# Replacements in a minibinder against CDP-diacylglycerol pyrophosphatase

Target, bacterial CDP-diacylglycerol pyrophosphatase: MVLKDLNGPLQYLLMPTYRINGTESPLLTDPSTPNFFWLAWQARDFMSKKYGQPVPDRAVSLAINSRTGRTQNHFHIHISCIRPDVREQLDNNLANISSRWLPLPGGLRGHEYLARRVTESELVQRSPFMMLAEEVPEAREHMGSYGLAMVRQSDNSFVLLATQRNLLTLNRASAEEIQDHQCEILR

Starting binder: MELYEFTEEDIKELKKAIDFFVKSGNEELLKAFVIVIFRSFGPPPLDTSKSAMENLDYFIEVYKEPLQ

Co-folded model of the target and the binder:
């Protein structure tokens, strides 16, 4: 199910038709659960329809907040524009992002992020939530403390971006912080 | 709206952070921290007419059972 969000001209939310609270749900590591990030990526077409012309893939970002980073206690992926400064930083780090979860140089928005390159083929075959839970040991036990984002890269791969809550650094793991709901990148 | 349900991990982190920011003596950092915890552990509303310490005391009173 896709809903238009009132905040911003091109923001949409992907929500399951059944109850999932958020990233902490064990359903996200169940193989029978739909690949919500892939479904949300396909739903970016709502942005282009609303905009009246194609929104380029480079301008799109998908984000889900941690348990403490969200304002709604119902699983939702934000489909919106990426911030121009985040887009530039990801472009500059294209060669430094590998298929292993490693710290993104410089972080994003003043917070530490892990970055992992994903091919479209891998993405279609395996949920980003499964990748996070299986490949980052701390995350498997604490999925609810993570926010997760996905962005397309100039080589047609994707990057997954994960941030963990840390109150001492004022990070509530709201991965939505990489987004600009006003879509300045399109101007 | 129902109060936030803390995990043991939430409580451990929150107590450590409250102690850290209160002891810092930095009013701007304490204010930023208070905004973060009100956003993280709603629904109690932040009162912008009150000080950071007054809001923190209110937060602690609302959640006194899990925090004590």
């Amino acid at each position: 199910m896709v809903l238009k969000d009132l905040n911003g001209p091109l923001q949409y939310l992907l929500m399951p038709t059944y109850r999932i609270n958020g990233t902490e749900s064990p359903l996200l590591t169940d193989p029978s659960t739909p690949n919500f990030f892939w479904l949300a990526w396909q739903a970016r077409d709502f942005m282009s329809k609303k905009y009246g012309q194609p929104v380029p893939d480079r301008a799109v970002s998908l984000a889900i907040n941690s348990r403490t980073g969200r304002t709604q206690n119902h699983f939702h992926i934000h489909i919106s524009c990426i911030r121009p400064d985040v887009r530039e930083q990801l472009d500059n780090n294209l060669a430094n992002i590998s298929s292993r979860w490693l710290p993104l140089p410089g972080g994003l928005r003043g917070h530490e992020y892990l970055a992992r390159r994903v091919t479209e083929s891998e993405l279609v075959q395996r949920s980003p939530f499964m990748m996070l839970a299986e490949e980052v040991p701390e995350a498997r036990e604490h999925m609810g403390s993570y926010g997760l984002a996905m962005v397309r890269q100039s080589d047609n791969s994707f990057v997954l971006l994960a941030t963990q809550r840390n109150l001492l650094t004022l990070n509530r793991a709201s991965a939505e912080e990489i987004q600009d709901h006003q879509c300045e990148i399109l101007r | 709206m129902e109060l936030y349900e803390f995990t043991e991990e939430d409580i451990k982190e929150l107590k450590k952070a409250i102690d850290f920011f209160v002891k810092s003596g930095n009013e701007e950092l304490l204010k930023a921290f208070v905004i973060v915890i009100f956003r993280s552990f709603g629904p109690p509303p932040l009162d912008t007419s009150k000080s950071a310490m007054e809001n923190l005391d209110y937060f602690i009173e609302v959640y006194k059972e899990p925090l004590q």

All structures and binding outcomes here are computational predictions, and none has been measured.

## Thr7Ile and Asp57Asn

The Thr7Ile/Asp57Asn mutant is predicted to bind about as well as the starting design, which remains the current lead. In the binder's opening loop, Thr7 only grazes target Arg67, whereas Ile7 packs against it. Binder Glu13 also gains packing on target Arg165, but these additions bring no evident benefit. Position 57, in helix 3, makes no lasting contact with either side chain.

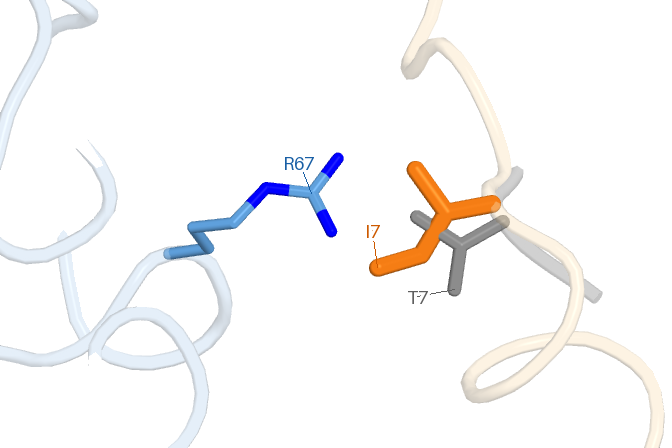
Thr7Ile beside target Arg67, with the old side chain gray, the new one orange and target residues blue. Only one of the repeated predictions is pictured each time, with dashes for its possible hydrogen bonds; the text counts only contacts that most of the models share.

## Phe20Tyr and Arg39Asp

With Phe20Tyr and Arg39Asp, the modelled bond with the target is about as strong as in the current lead, so neither is kept. Tyr20 in helix 1 rests on target Leu168 as phenylalanine does. Asp39 in helix 2 removes a like-charge pairing with target Arg172 and still packs there, but forms no salt bridge.

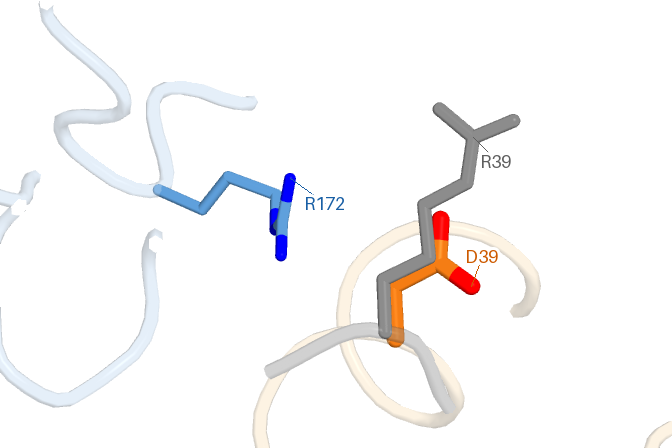
Arg39Asp next to target Arg172.

## Glu5Asp, Glu13Ser and Ala17Thr

Glu5Asp, Glu13Ser and Ala17Thr together likely make a far looser binder than the current lead, and are dropped. The mutant has no reliable placement, so only the old contacts offer clues. Loop residue Glu5 makes a backbone hydrogen bond with target Arg67. In helix 1, Ala17 packs on target Leu167, while Glu13 packs on that leucine, hydrogen-bonds to its backbone and salt-bridges target Arg165. Serine is uncharged and probably too short to do all three.

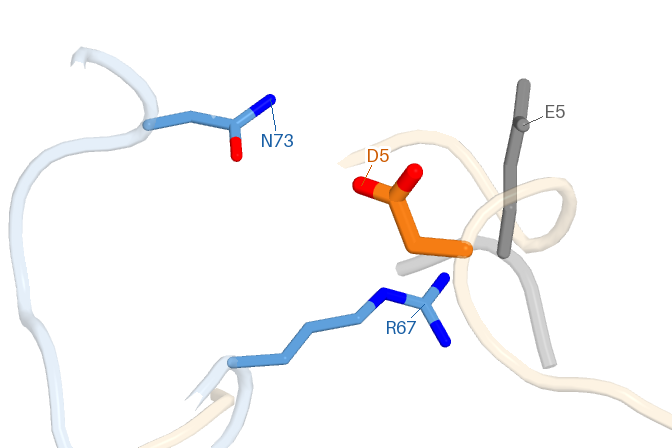
Glu5Asp with target Arg67 and Asn73, overlaid on the earlier pose.

## Glu5Ala, Ala17Glu and Phe41Ile

For the Glu5Ala/Ala17Glu/Phe41Ile mutant, we'd expect much weaker binding than the current lead's, and it is set aside. Its position on the target is uncertain. In the lead, Ala17 and helix 2's Phe41 both touch target Leu167, and Phe41 also meets target Thr68. Adding charge and removing a ring could each spoil this greasy contact, though Glu5Ala may contribute.

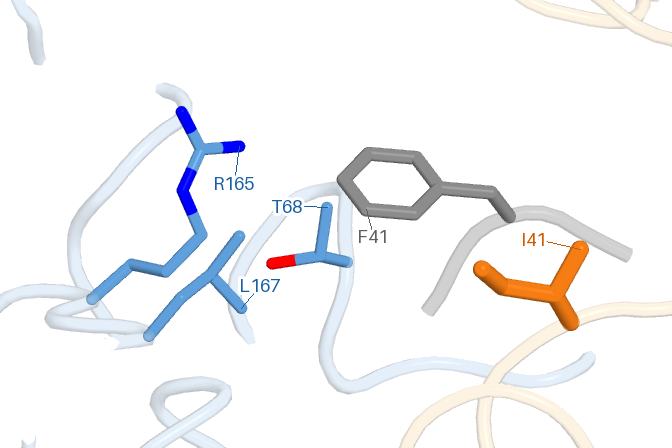
Phe41Ile with target Thr68, Arg165 and Leu167, overlaid on the earlier pose.

## Asp10Glu and Glu13Ala

Asp10Glu with Glu13Ala is likely very detrimental to binding, so the current lead stands. No dependable complex emerges. In the lead, Asp10 on helix 1 salt-bridges target Arg67 and Arg165. Glutamate preserves that charge, whereas alanine at 13 can supply neither a salt bridge nor a side-chain hydrogen bond, making it the stronger suspect.

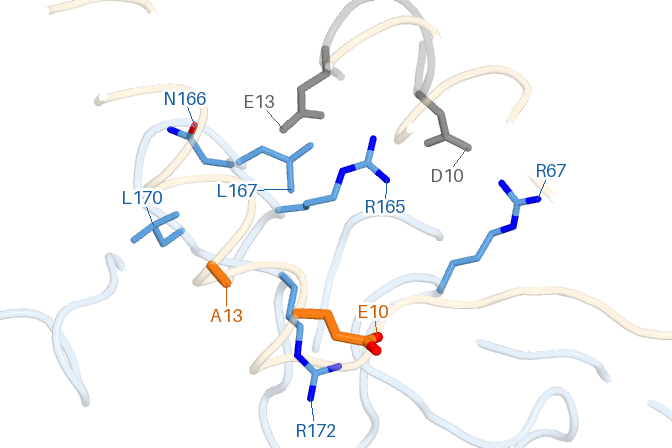
Glu13Ala and Asp10Glu near target Arg67, Arg165 and Leu167, overlaid on the earlier pose.

## Glu9Ala and Phe41Tyr

If Glu9Ala and Phe41Tyr are introduced, the target is predicted to find a far looser partner than the current lead, which stays. Glu9 in helix 1 hydrogen-bonds to and packs on target His142, and alanine cannot form that bond. Tyr41 may bring an awkward hydroxyl near target Thr68 and Leu167. Without a trustworthy pose, neither explanation can be singled out.

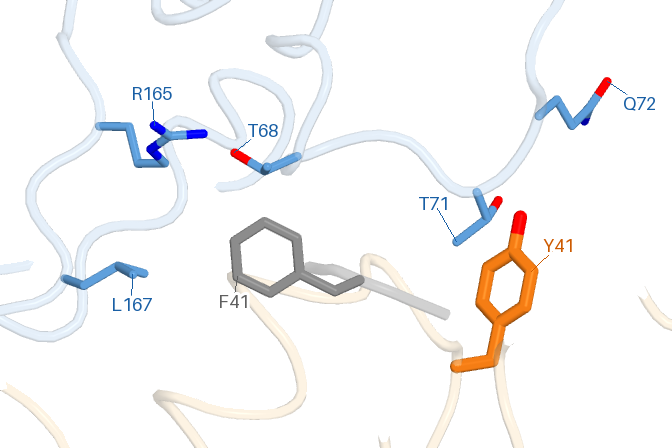
Phe41Tyr among target Thr68, Thr71, Gln72, Arg165 and Leu167, overlaid on the earlier pose.

## Tyr4Gly and Phe41Leu

The Tyr4Gly/Phe41Leu mutant is predicted to bind far more weakly than the current lead and is discarded. Gly4 loses tyrosine's hydrogen bond and packing with target Arg67. Leu41 no longer holds target Thr68 or Leu167, suggesting that hydrophobicity alone is insufficient there. Binder Glu13 gains packing on target Arg165, and binder Ser40 a hydrogen bond to the target's Thr68 backbone, but these apparently cannot compensate.

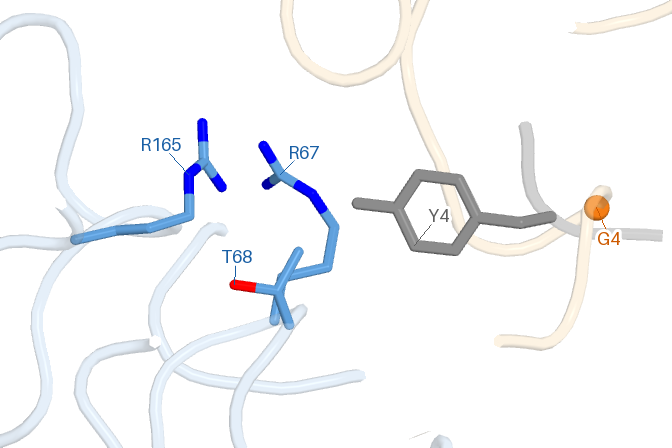
Tyr4Gly with target Arg67, Thr68 and Arg165.

## Glu5Ser, Glu9Asp and Glu13Gly

With Glu5Ser, Glu9Asp and Glu13Gly, the computed bond is much weaker than in the current lead, and none is retained. The binding arrangement is unresolved. Asp9 may fall short of target His142, while Gly13 has no side chain for target Arg165 or Leu167 and could destabilize helix 1. Ser5 could in principle keep its backbone bond.

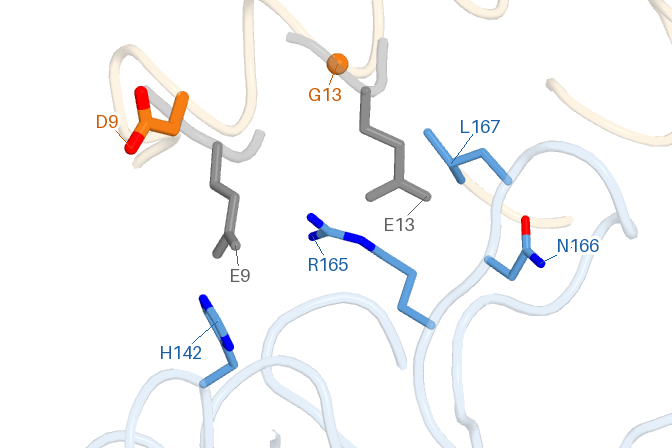
Glu13Gly and Glu9Asp near target His142, Arg165 and Leu167, overlaid on the earlier pose.

## Asp10Glu and Lys16Ile

Asp10Glu and Lys16Ile likely make a tighter binder, and this mutant becomes the current lead. Glu10 keeps the salt bridges to target Arg67 and Arg165. Ile16 in helix 1 gives up lysine's packing on target Leu168, and binder Tyr4 stops packing on target Arg67. The contacts do not explain the gain, although glutamate's longer reach might suit the two arginines. The result also points to Glu13Ala as the problem in the earlier Asp10Glu mutant.

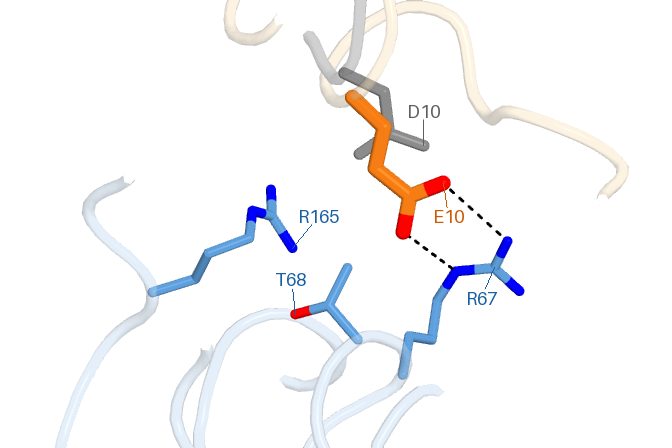
Asp10Glu with target Arg67, Thr68 and Arg165.

## Phe33Leu, Ser40Arg and Phe41Tyr

For the Phe33Leu/Ser40Arg/Phe41Tyr mutant, we'd expect far weaker binding than the current lead's, so it goes no further. No convincing pose is found. All three sites lie in helix 2, where Phe33 packs on target Leu170, Ser40 on target Thr68, and Phe41 on target Thr68 and Leu167. Besides the altered rings, Arg40 adds bulk and positive charge near an arginine-rich surface, which may be unwelcome.

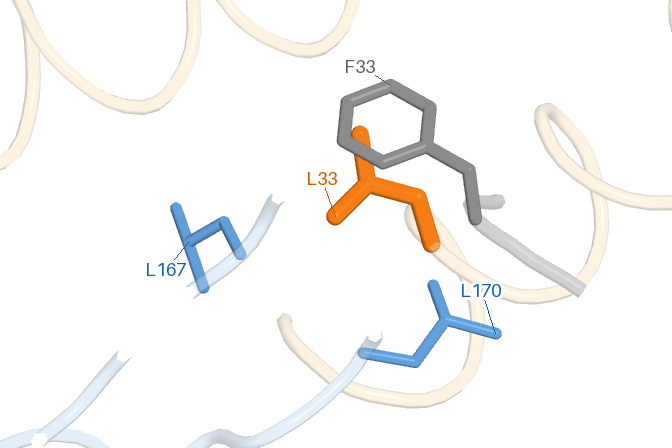
Phe33Leu beside target Leu167 and Leu170.

## Glu10Trp, Ala32Val and Arg39Trp

Combining Glu10Trp, Ala32Val and Arg39Trp is likely very harmful to binding relative to the current lead, which is retained. The mutant cannot be placed with confidence. Trp10 has no charge to pair with target Arg67 and Arg165, a plausible cause. Added bulk in helix 2 may also matter, since Ala32 brushes target Leu170 and Arg39 packs on target Arg172.

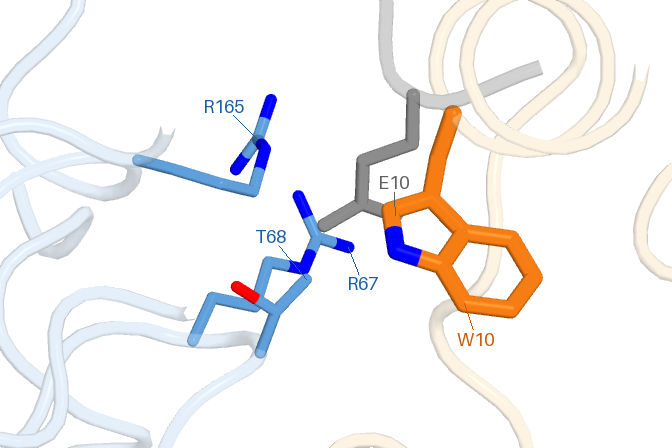
Glu10Trp with target Arg67, Thr68 and Arg165.

## Glu13Leu, Ala32Ser and Ser40Ala

Given Glu13Leu, Ala32Ser and Ser40Ala, the target is expected to find a much looser partner than the current lead, and the set is rejected. The pose is again uncertain. Leu13 might pack on target Leu167, but cannot bond to its backbone or pair with target Arg165. The other replacements, near target Leu170 and Thr68, look milder but are not tested separately.

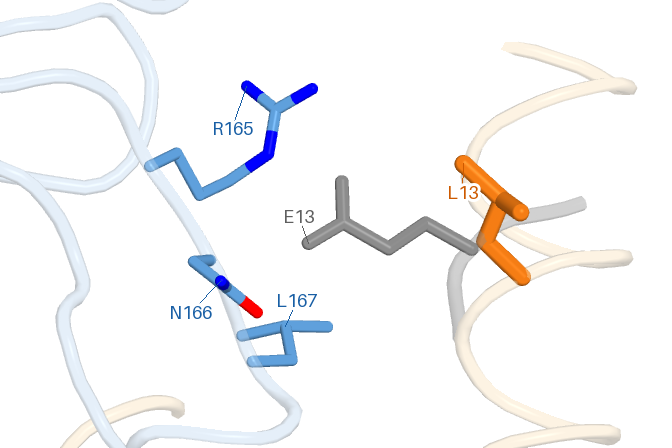
Glu13Leu with target Arg165, Asn166 and Leu167, overlaid on the earlier pose.

## Ala17Val, Phe33Tyr and Phe41Ile

The Ala17Val/Phe33Tyr/Phe41Ile mutant is predicted to bind far less tightly than the current lead and is not kept. It lacks a reliable pose. All three original residues pack on target Leu167 or Leu170. The replacements remain largely hydrophobic, so the loss suggests that this patch is sensitive to shape.

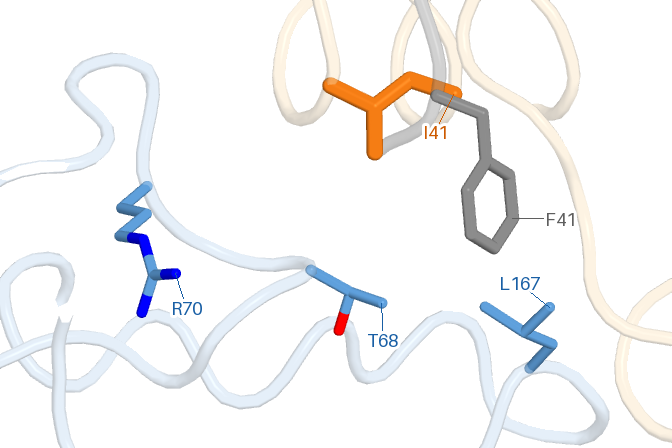
Phe41Ile with target Thr68, Arg70 and Leu167.

## Tyr4Trp and Phe21Tyr

With Tyr4Trp and Phe21Tyr, the modelled bond is about as strong as in the current lead, which stays unchanged. Trp4 trades the hydrogen bond to target Arg67 for packing on target Arg67 and Thr68. Tyr21 in helix 1 keeps its packing on target Leu168 and Leu170 and adds a hydrogen bond to the Leu168 backbone. Both sites seem to tolerate another aromatic, unless opposing effects cancel.

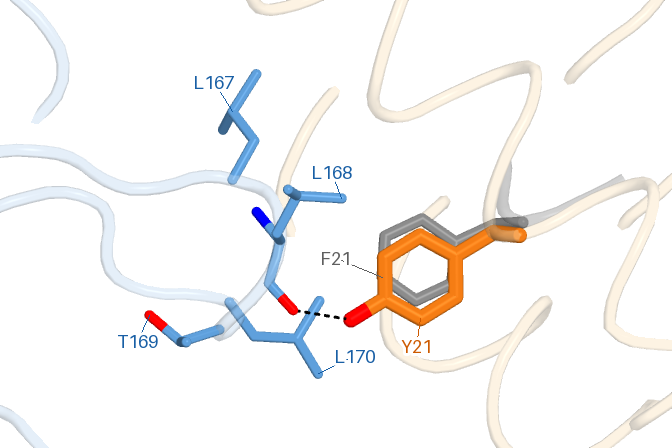
Phe21Tyr beside target Leu167, Leu168, Thr169 and Leu170.

## Thr7Ile, Pro43Lys and Pro44Met

Thr7Ile, Pro43Lys and Pro44Met likely tighten binding, and all three carry into the new current lead. Ile7 packs on target Arg67, as Thr7 already does in the preceding lead. Loop positions 43 and 44 have no persistent target contact before or after, so contacts leave the gain unexplained. Removing two prolines might let the loop relax, but no replacement can be credited alone.

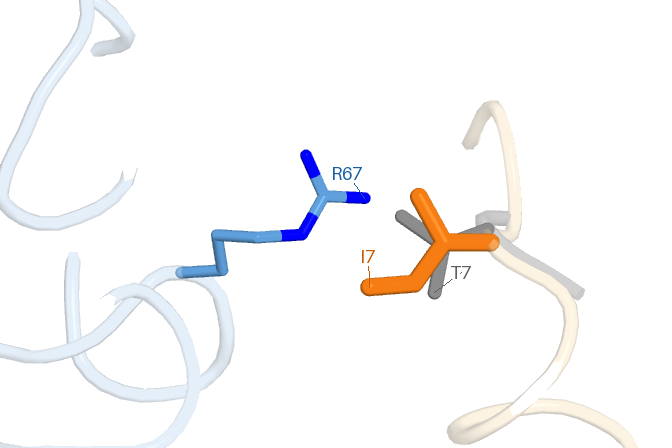
Thr7Ile against target Arg67.

## Glu5Asp, Glu27Asp and Arg39Lys

For the Glu5Asp/Glu27Asp/Arg39Lys mutant, we'd expect binding on par with the current lead's, so the lead holds. Asp5 keeps the backbone hydrogen bond with target Arg67, and position 27 in helix 2 still makes no stable contact. Lys39 preserves both the packing and the like-charge pairing with target Arg172. Glu5Asp thus seems an unlikely cause of the earlier loss alongside Glu13Ser and Ala17Thr.

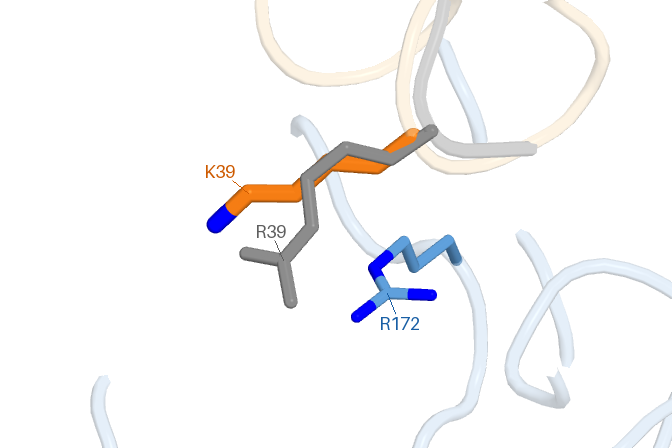
Arg39Lys next to target Arg172.

## Glu10Trp and Glu13Trp

Glu10Trp with Glu13Trp is likely severely detrimental to binding relative to the current lead, and both are dropped. No credible complex is obtained. Two bulky, neutral rings replace the acids that engage target Arg67, Arg165 and the Leu167 backbone, presumably dismantling that polar network.

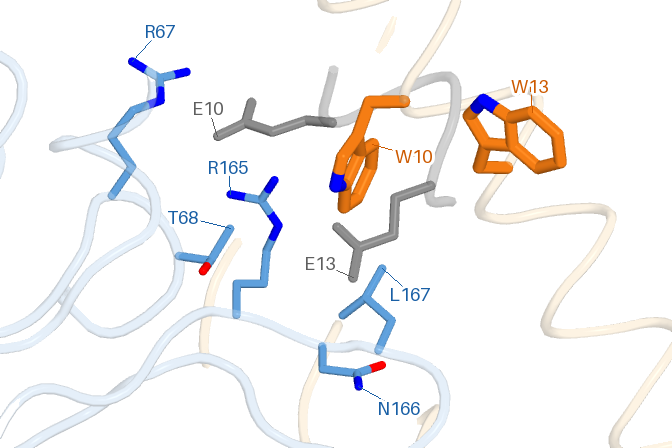
Glu13Trp and Glu10Trp near target Arg67, Arg165 and Leu167, overlaid on the earlier pose.

## What the target wants

The best design carries Thr7Ile, Asp10Glu, Lys16Ile, Pro43Lys and Pro44Met. It has a confidently modelled interface and is predicted to bind far better than the start.

Final binder: MELYEFIEEEIKELKIAIDFFVKSGNEELLKAFVIVIFRSFGKMPLDTSKSAMENLDYFIEVYKEPLQ

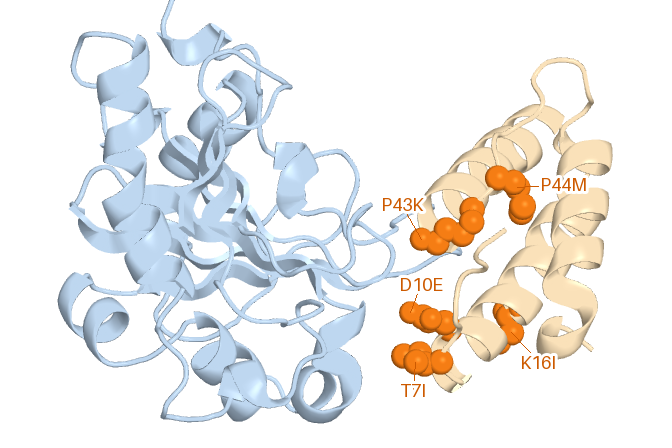
The final complex, with the target pale blue, the binder pale orange and side chains that differ from the start as orange spheres.

The predictions favor an acidic face on binder helix 1. Glu10 bridges target Arg67 and Arg165, Glu13 ties Arg165 to the target's Leu167 backbone, and Glu9 reaches target His142 and, in this design, Arg165.

Beside these charges, they favor closely fitted nonpolar side chains. Binder Leu14, Ala17 and Phe41 cover target Leu167, Phe20 and Phe21 meet target Leu168, and Phe21, Phe33 and Val36 meet target Leu170. A small Ser40 joins Phe41 against target Thr68, while binder Tyr4, Ile7 and the Glu5 backbone contact target Arg67.

There appears to be room for tryptophan at binder position 4, tyrosine at 20 and 21, and either charge at 39. The predictions argue against losing the acid at 10, shortening Glu9, enlarging Ala17, or replacing Glu13, Phe33 or Phe41. Each warning rests on combined replacements, with the most repeated evidence at Glu13 and Phe41, where every mutant tried has much weaker predicted binding.